The chemical problem at this site is that greasy and charged side chains sit close together. Two helices and a neighboring strand display leucines and aromatics among acids and arginines, so a binder has to cover nonpolar surface without leaving buried charges unpaired. The target is a plasmid stabilization system protein from Microthrix, and the binder is a nanobody, numbered sequentially along its chain. Every structure and binding effect here is computed, and none is measured.

Target sequence: MNGLTVSGRRLRSEFHPSAEDDLTEAWSWYEEQQPGLGDRFLDAVRAALDNVAQWPNSGTSAIEDPDGGIVERRVATWTFPYAIRYRTIGESIVVMAIYHQRRHPDFGTDRTP

Starting nanobody: QVQLQESGGGLVQAGGSLRLSCTTSGLNIDYVSNSWFRQAPGEEREFVGAIGLFSDDADYADSVKGRFTISRDNAKNTFYLQMNSLKTEDTAVYYCAASRRLTVKKESDLDYWGQGTQVTVSS

Each variant is built on the incumbent, the best design so far, and compared with it. Mutations are always in the binder.

The first variant changes Y to V at position 31 in CDR1, plus L to R at 53 and F to A at 54 in CDR2. Y31 lies against target D39, L42 and D43 and hydrogen-bonds to R40 and D43. L53 touches target L42, and F54 contacts F15, L23 and R46. With these mutations engineered in, the target is predicted to find the binder a far looser partner. No reliable pose emerges. Shrinking two aromatics while putting a charge beside a leucine plausibly undoes the nonpolar fit.

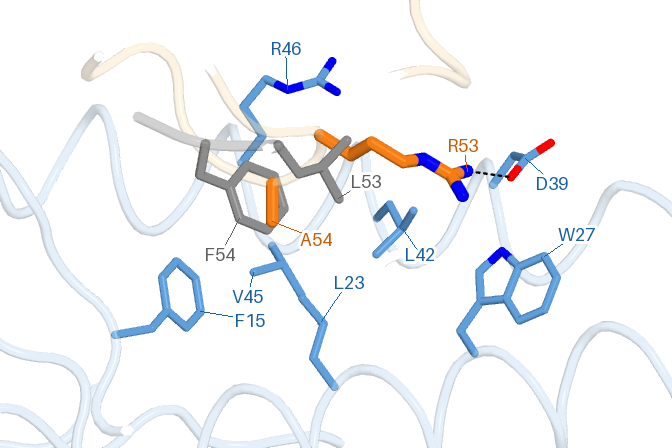
F to A at 54 and L to R at 53 near target F15, L23, L42 and R46, with old side chains gray, new ones orange and target residues blue. The close-ups each come from a single predicted structure, whose polar contacts are dashed; the discussion ignores those that don't recur across predictions.

Next, Y to V at position 31 is paired with R to V at 100 in CDR3, where the arginine rests on target W27 and forms a salt bridge with D39. Following these mutations, the binder is expected to bind much more weakly. Its placement is again uncertain. Valine is short and offers no side-chain hydrogen bond, so it probably replaces neither residue well.

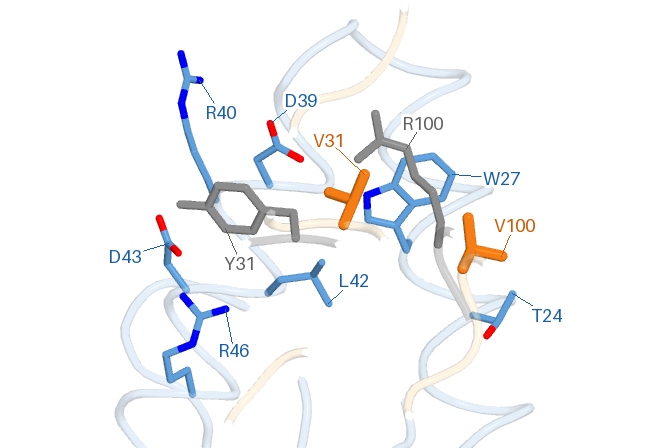
Y to V at 31 and R to V at 100, with target W27, D39, L42 and D43.

Y to M at position 31 and R to K at 100 alter the same two residues facing target W27, D39 and D43. From what the model says, this likely diminishes binding greatly. There is no trustworthy pose to inspect. Keeping flexible length and a positive charge is apparently not enough, perhaps because both flat groups, the ring and the guanidinium, are gone.

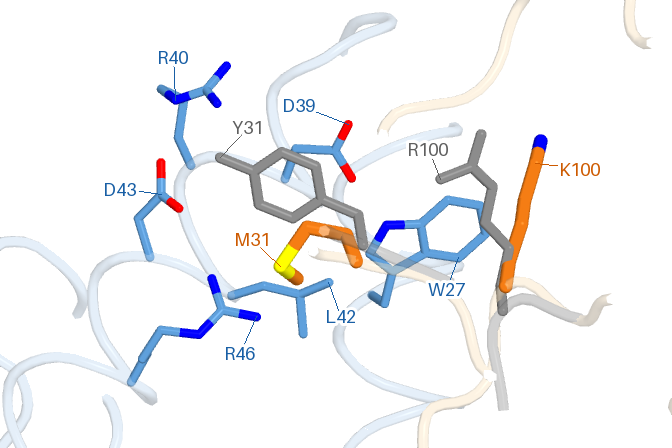
Y to M at 31 and R to K at 100, overlaid on the earlier pose beside target W27, D39 and D43.

Another variant combines Y to F at position 31, L to D at 53 and L to N at 102. Y31 and L53 meet target L42, while L102 covers F15, E20 and L23. Introduced into the incumbent, these produce a large predicted loss, with no settled pose. The missing hydroxyl may matter, but so may two polar groups facing greasy surface.

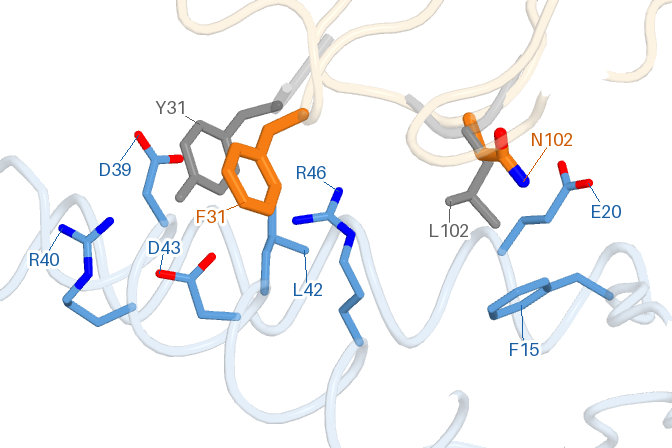
Y to F at 31 and L to N at 102, overlaid on the earlier pose near target F15, E20, L42 and D43.

In CDR3, take R to D at position 101, L to M at 102 and T to L at 103. R101 pairs with target D21, L102 covers F15, E20 and L23, and T103 grazes E20. Given these mutations, the binder is predicted to bind worse. D101 only brushes target T24, M102 loses L23, and L103 makes no lasting contact. Reversing a charge beside an acidic helix is a reasonable suspect.

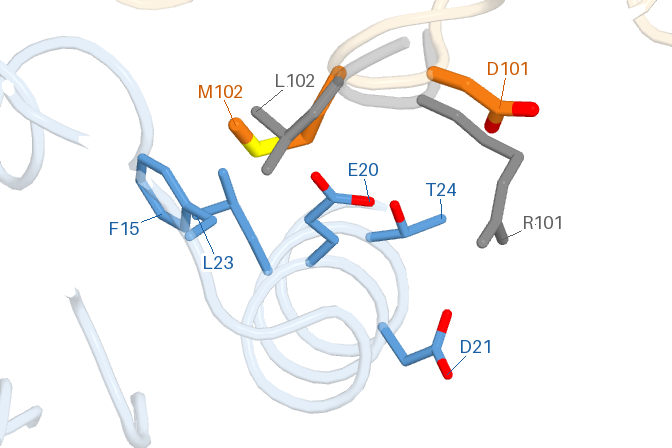
L to M at 102 and R to D at 101, with target F15, E20, D21, L23 and T24.

Now consider I to G at position 29, F to L at 54 and D to I at 57. I29 has no steady target contact, F54 sits against target F15, L23 and R46, and D57 pairs with R12. The target is predicted to find this binder a looser partner. The pose is unreliable, so lost ring packing, a lost salt bridge and a floppier CDR1 all remain candidates.

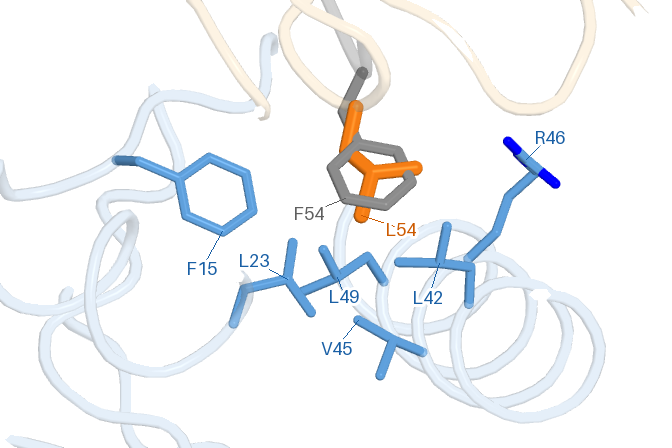
F to L at 54 among target F15, L23, L42, V45, R46 and L49.

D to N at position 30 comes with L to Y at 102. D30 hydrogen-bonds through its backbone to target R46, and L102 lies on F15, E20 and L23. Following this pair, the binder binds more strongly in the model, and the variant becomes the incumbent. N30 keeps the backbone bond. Y102 packs against target S13 and F15, hydrogen-bonds to the S13 backbone and uses its own backbone to bond with E20. Binder F54 adds target L42 and L49, and binder D59 pairs with R12. Tyrosine may suit this border between polar and nonpolar surface, though the two mutations are not separated.

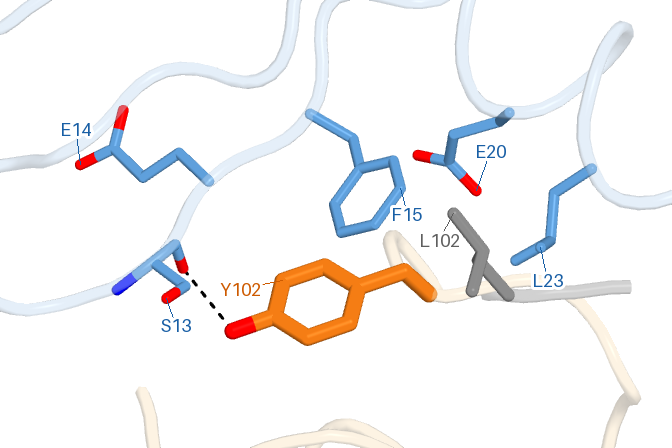
L to Y at 102, with target S13, F15, E20 and L23.

On that background come I to K at position 29, F to L at 54 and D to N at 57. I29 is still off the interface, F54 now contacts target F15, L23, L42, V45, R46 and L49, and D57 pairs with R12. The model says these likely diminish binding sharply. K29 finds no partner, L54 lets go of target L42 and L49, and N57 trades R12 for contact with E14. Binder R101 and T103 also lose their bonds to target D21 and E20. Leucine may underfill the hydrophobic patch.

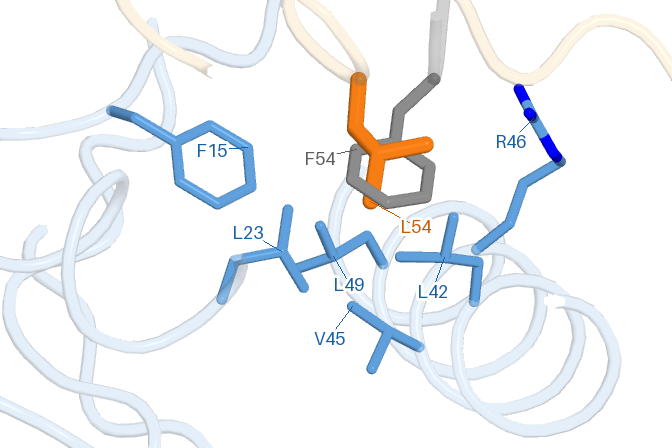
F to L at 54, surrounded by target F15, L23, L42, V45, R46 and L49.

The next pair is L to I at position 53, whose backbone bonds to target R46, and R to H at 100, which leans on target W27. Introduced into the incumbent, they produce a predicted gain, and both are carried forward. H100 keeps W27, while I53 only skims target L42 and R46. Binder Y102 picks up target L23 but drops its hydrogen bonds, and binder D59 loses R12. Histidine preserves a flat group against tryptophan, but the contacts do not really explain the gain.

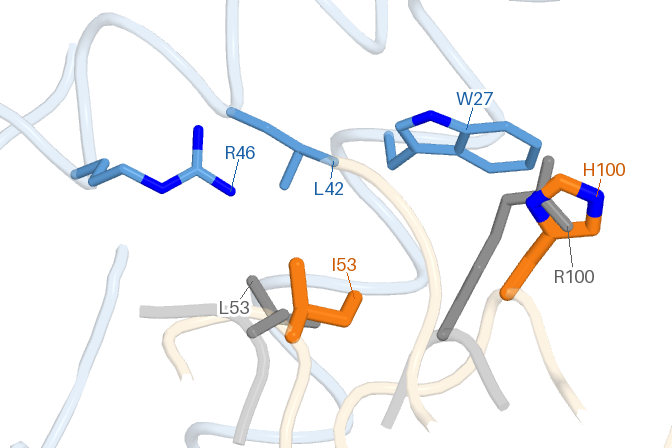
R to H at 100 and L to I at 53, with target W27, L42 and R46.

Then come N to G at position 30, F to Y at 54 and D to H at 56. N30 bonds through its backbone to target R46, F54 occupies the hydrophobic patch, and D56 lightly touches target R10 through S13. Given these, the binder is expected to bind far worse, and no dependable pose forms. A hydroxyl could be costly to bury among leucines, although added flexibility or losing an acid near arginines could also be responsible.

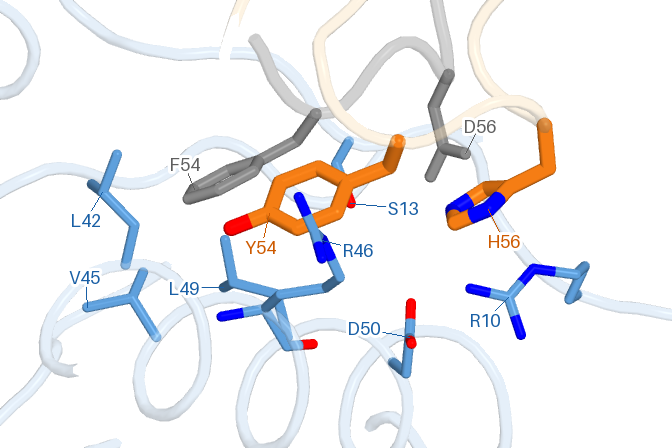
F to Y at 54 and D to H at 56, with target R10, S13, L42, R46 and L49.

N to D at position 30, I to L at 53 and Y to L at 102 restore three starting residues, at sites touching target R46, L42 and the F15, E20 and L23 cluster respectively. The target is predicted to find the result a looser partner. Contacts hardly change, and L53 even sits more firmly on L42. The three replaced residues seem useful as a set, for reasons the contacts leave open.

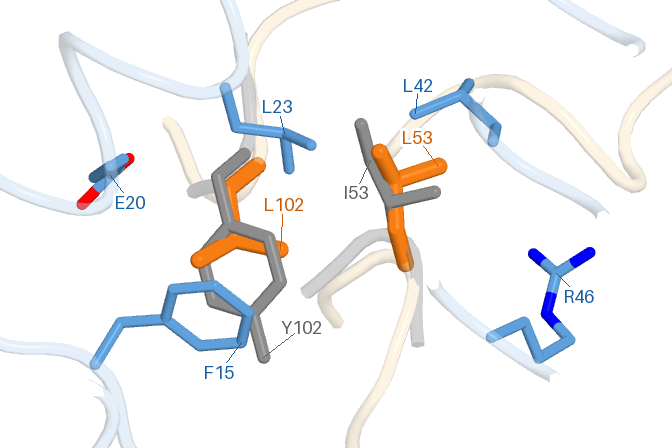
Y to L at 102 and I to L at 53, with target F15, E20, L23, L42 and R46.

G to N at position 52 and A to T at 58 alter CDR2 residues with no steady target contact. Following these, the binder is predicted to bind about as strongly as before, and the incumbent stays. N52 touches nothing consistently, while the T58 backbone bonds to target R12. Binder I53, D59 and R101 gain contacts, but Y102 loses target E20 and L23, so the changes may cancel.

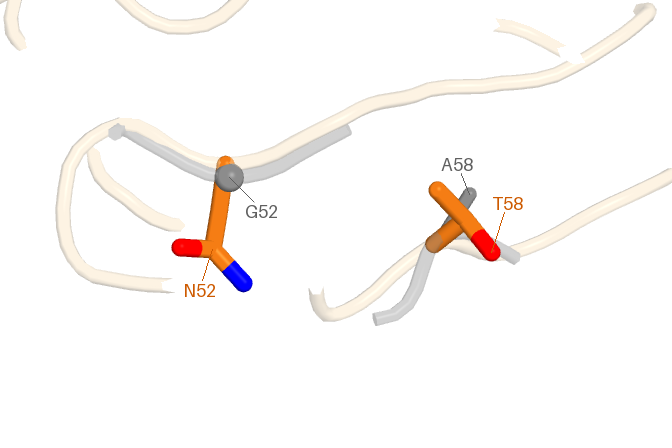
A to T at 58 and G to N at 52, with the old binder overlaid on the new pose and no target residue near enough to show.

Another set is S to T at position 55, D to N at 57 and K to T at 105. S55 and K105 lack steady contacts, and D57 now lies near target E14, acid against acid. From what the model says, this likely enhances binding, and the variant becomes the incumbent. T55 hydrogen-bonds to target D50, N57 bonds to the S13 backbone and packs against F15, and T105 grazes F15 and E20. Binder N30 and I53 add bonds to target R46, while H100 leaves W27 and Y102 leaves F15. Relieving repulsion probably helps, but N57 also appeared in a losing variant, so it is no guarantee.

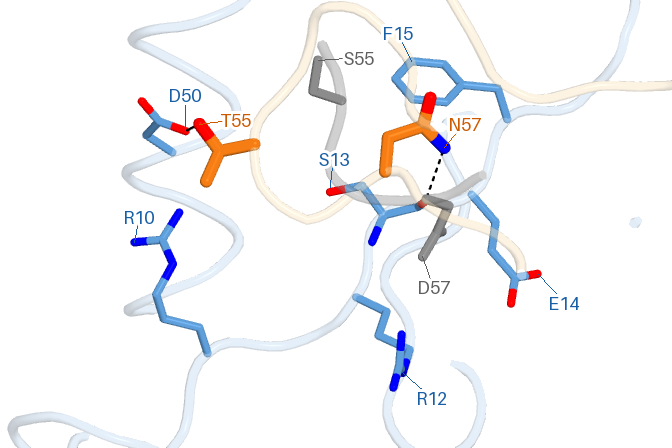
D to N at 57 and S to T at 55, with target R12, S13, E14, F15 and D50.

F to L at position 54 is now paired with L to V at 110. F54 contacts target F15, L23, V45, R46 and L49, whereas L110 is off the interface. Introduced into the incumbent, these produce a large computed loss. L54 no longer reaches L49, binder T55 loses target D50, and binder D56 loses R12 and S13. The smaller side chain may unseat CDR2, but an indirect effect of V110 cannot be excluded.

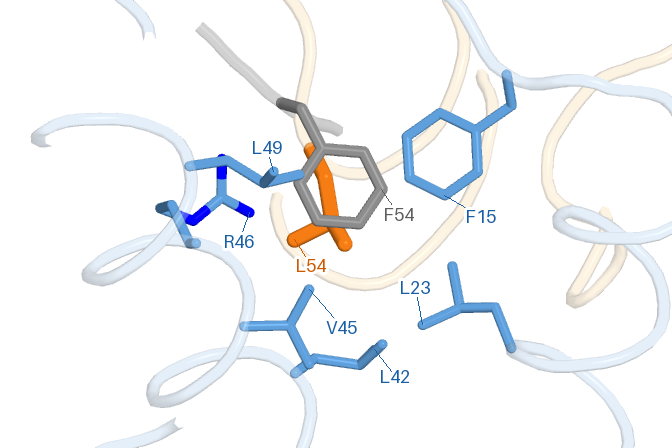
F to L at 54 beside target F15, L23, V45, R46 and L49.

L to V at position 110 also appears with A to T at 58 and K to S at 106. Only A58 touches the target, brushing R12 and S13. Given these mutations, the binder is predicted to bind much worse. None of the new residues holds a contact. CDR3 gains some packing, but binder N30 and I53 lose bonds to target R46, and T55 loses D50. The cause is presumably indirect, perhaps altered loop shape.

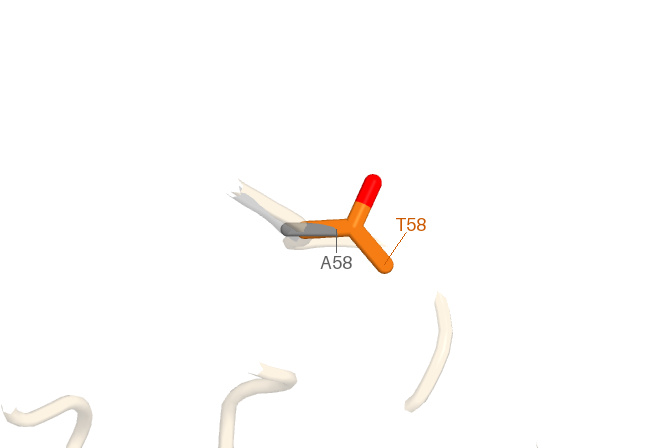
A to T at 58, with the old binder overlaid on the new pose and no target residue within drawing range.

I to K at position 29 and G to N at 52 replace two residues without steady target contacts. The target is predicted to find this binder a far looser partner. K29 packs against target D39 and forms a salt bridge with D43, while N52 stays unengaged. However, the pose shifts: binder N30 loses target R46, and Y31 loses D39. A new salt bridge apparently cannot pay for disturbing the existing fit.

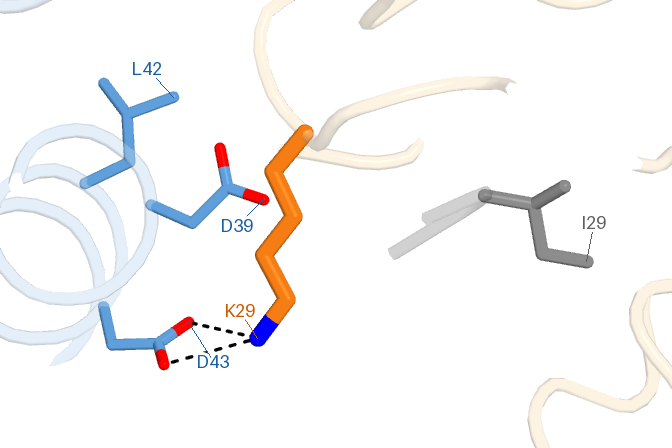
I to K at 29 near target D39, L42 and D43, with the old binder overlaid on the new pose.

N to A at position 57 comes with T to N at 103. N57 engages target S13 and F15, while T103 packs against F15 and E20 and bonds to E20 through backbone and side chain. Following these, the binder is expected to bind more weakly. A57 merely brushes target R12 and N103 brushes E20, and binder T55 and D56 lose D50 and R10. Threonine's compact pairing of methyl and hydroxyl probably suits position 103.

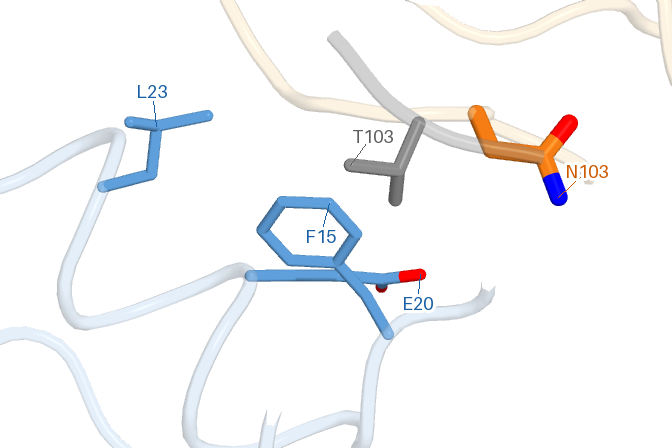
T to N at 103, with target F15, E20 and L23.

N to T at position 28 and I to K at 29 change CDR1 residues that make no steady target contact. The model says they likely diminish binding severely, and it finds no convincing pose. Every variant replacing I29 has lost, which suggests that it supports the loop, although it is never changed alone.

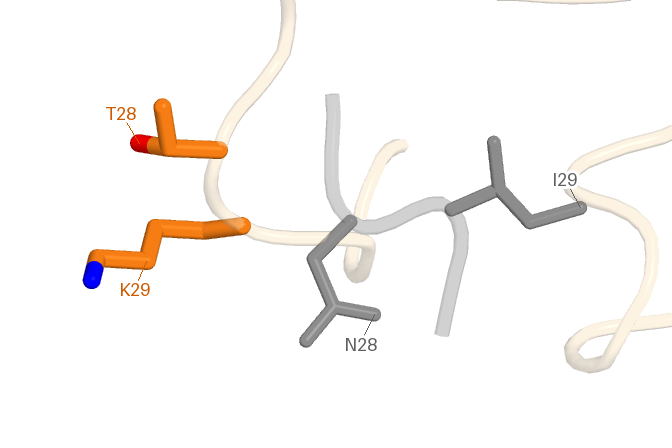
I to K at 29 and N to T at 28, overlaid on the earlier pose with no target residue close enough to draw.

The best design overall carries N30, I53, T55, N57, H100, Y102 and T105. It is predicted to bind far better than the start, with a confidently modelled interface.

Final sequence: QVQLQESGGGLVQAGGSLRLSCTTSGLNINYVSNSWFRQAPGEEREFVGAIGIFTDNADYADSVKGRFTISRDNAKNTFYLQMNSLKTEDTAVYYCAASHRYTVTKESDLDYWGQGTQVTVSS

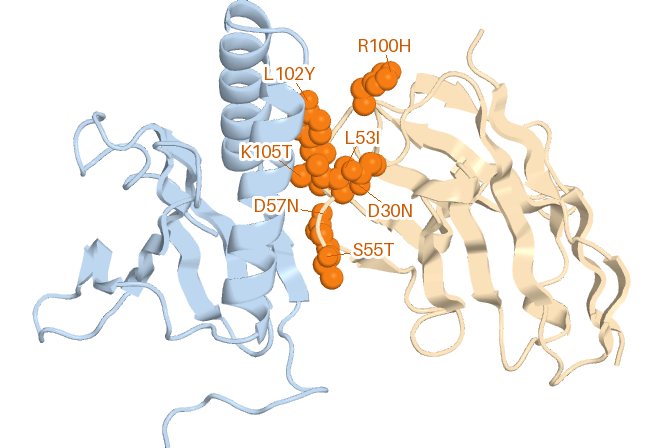
The final complex, with the target pale blue, the binder pale orange and side chains that differ from the start as orange spheres.

For this target, the predictions favor a nonpolar center ringed by well-placed hydrogen bonds, though mutations tried in groups make individual assignments tentative. At the center, they favor phenylalanine at binder position 54 against target F15, L23, V45, R46 and L49, with an aliphatic residue at 53 beside L42. Tyrosines flank it, one at 31 against target D39, L42 and D43, and one at 102, which ends up against L23, W27 and L42.

Around the rim, they favor compact polar side chains: asparagine at 30 for target R46, threonine at 55 for D50, asparagine at 57 for the S13 backbone, and threonine at 103 for E20. Aspartate at 56 suits target R10, and arginine at 101 lies against E20. The predictions argue against shrinking the aromatics, putting charge at 53, placing acids near target E14 or D21, and assuming that residues off the interface, such as binder I29 and L110, are free to change.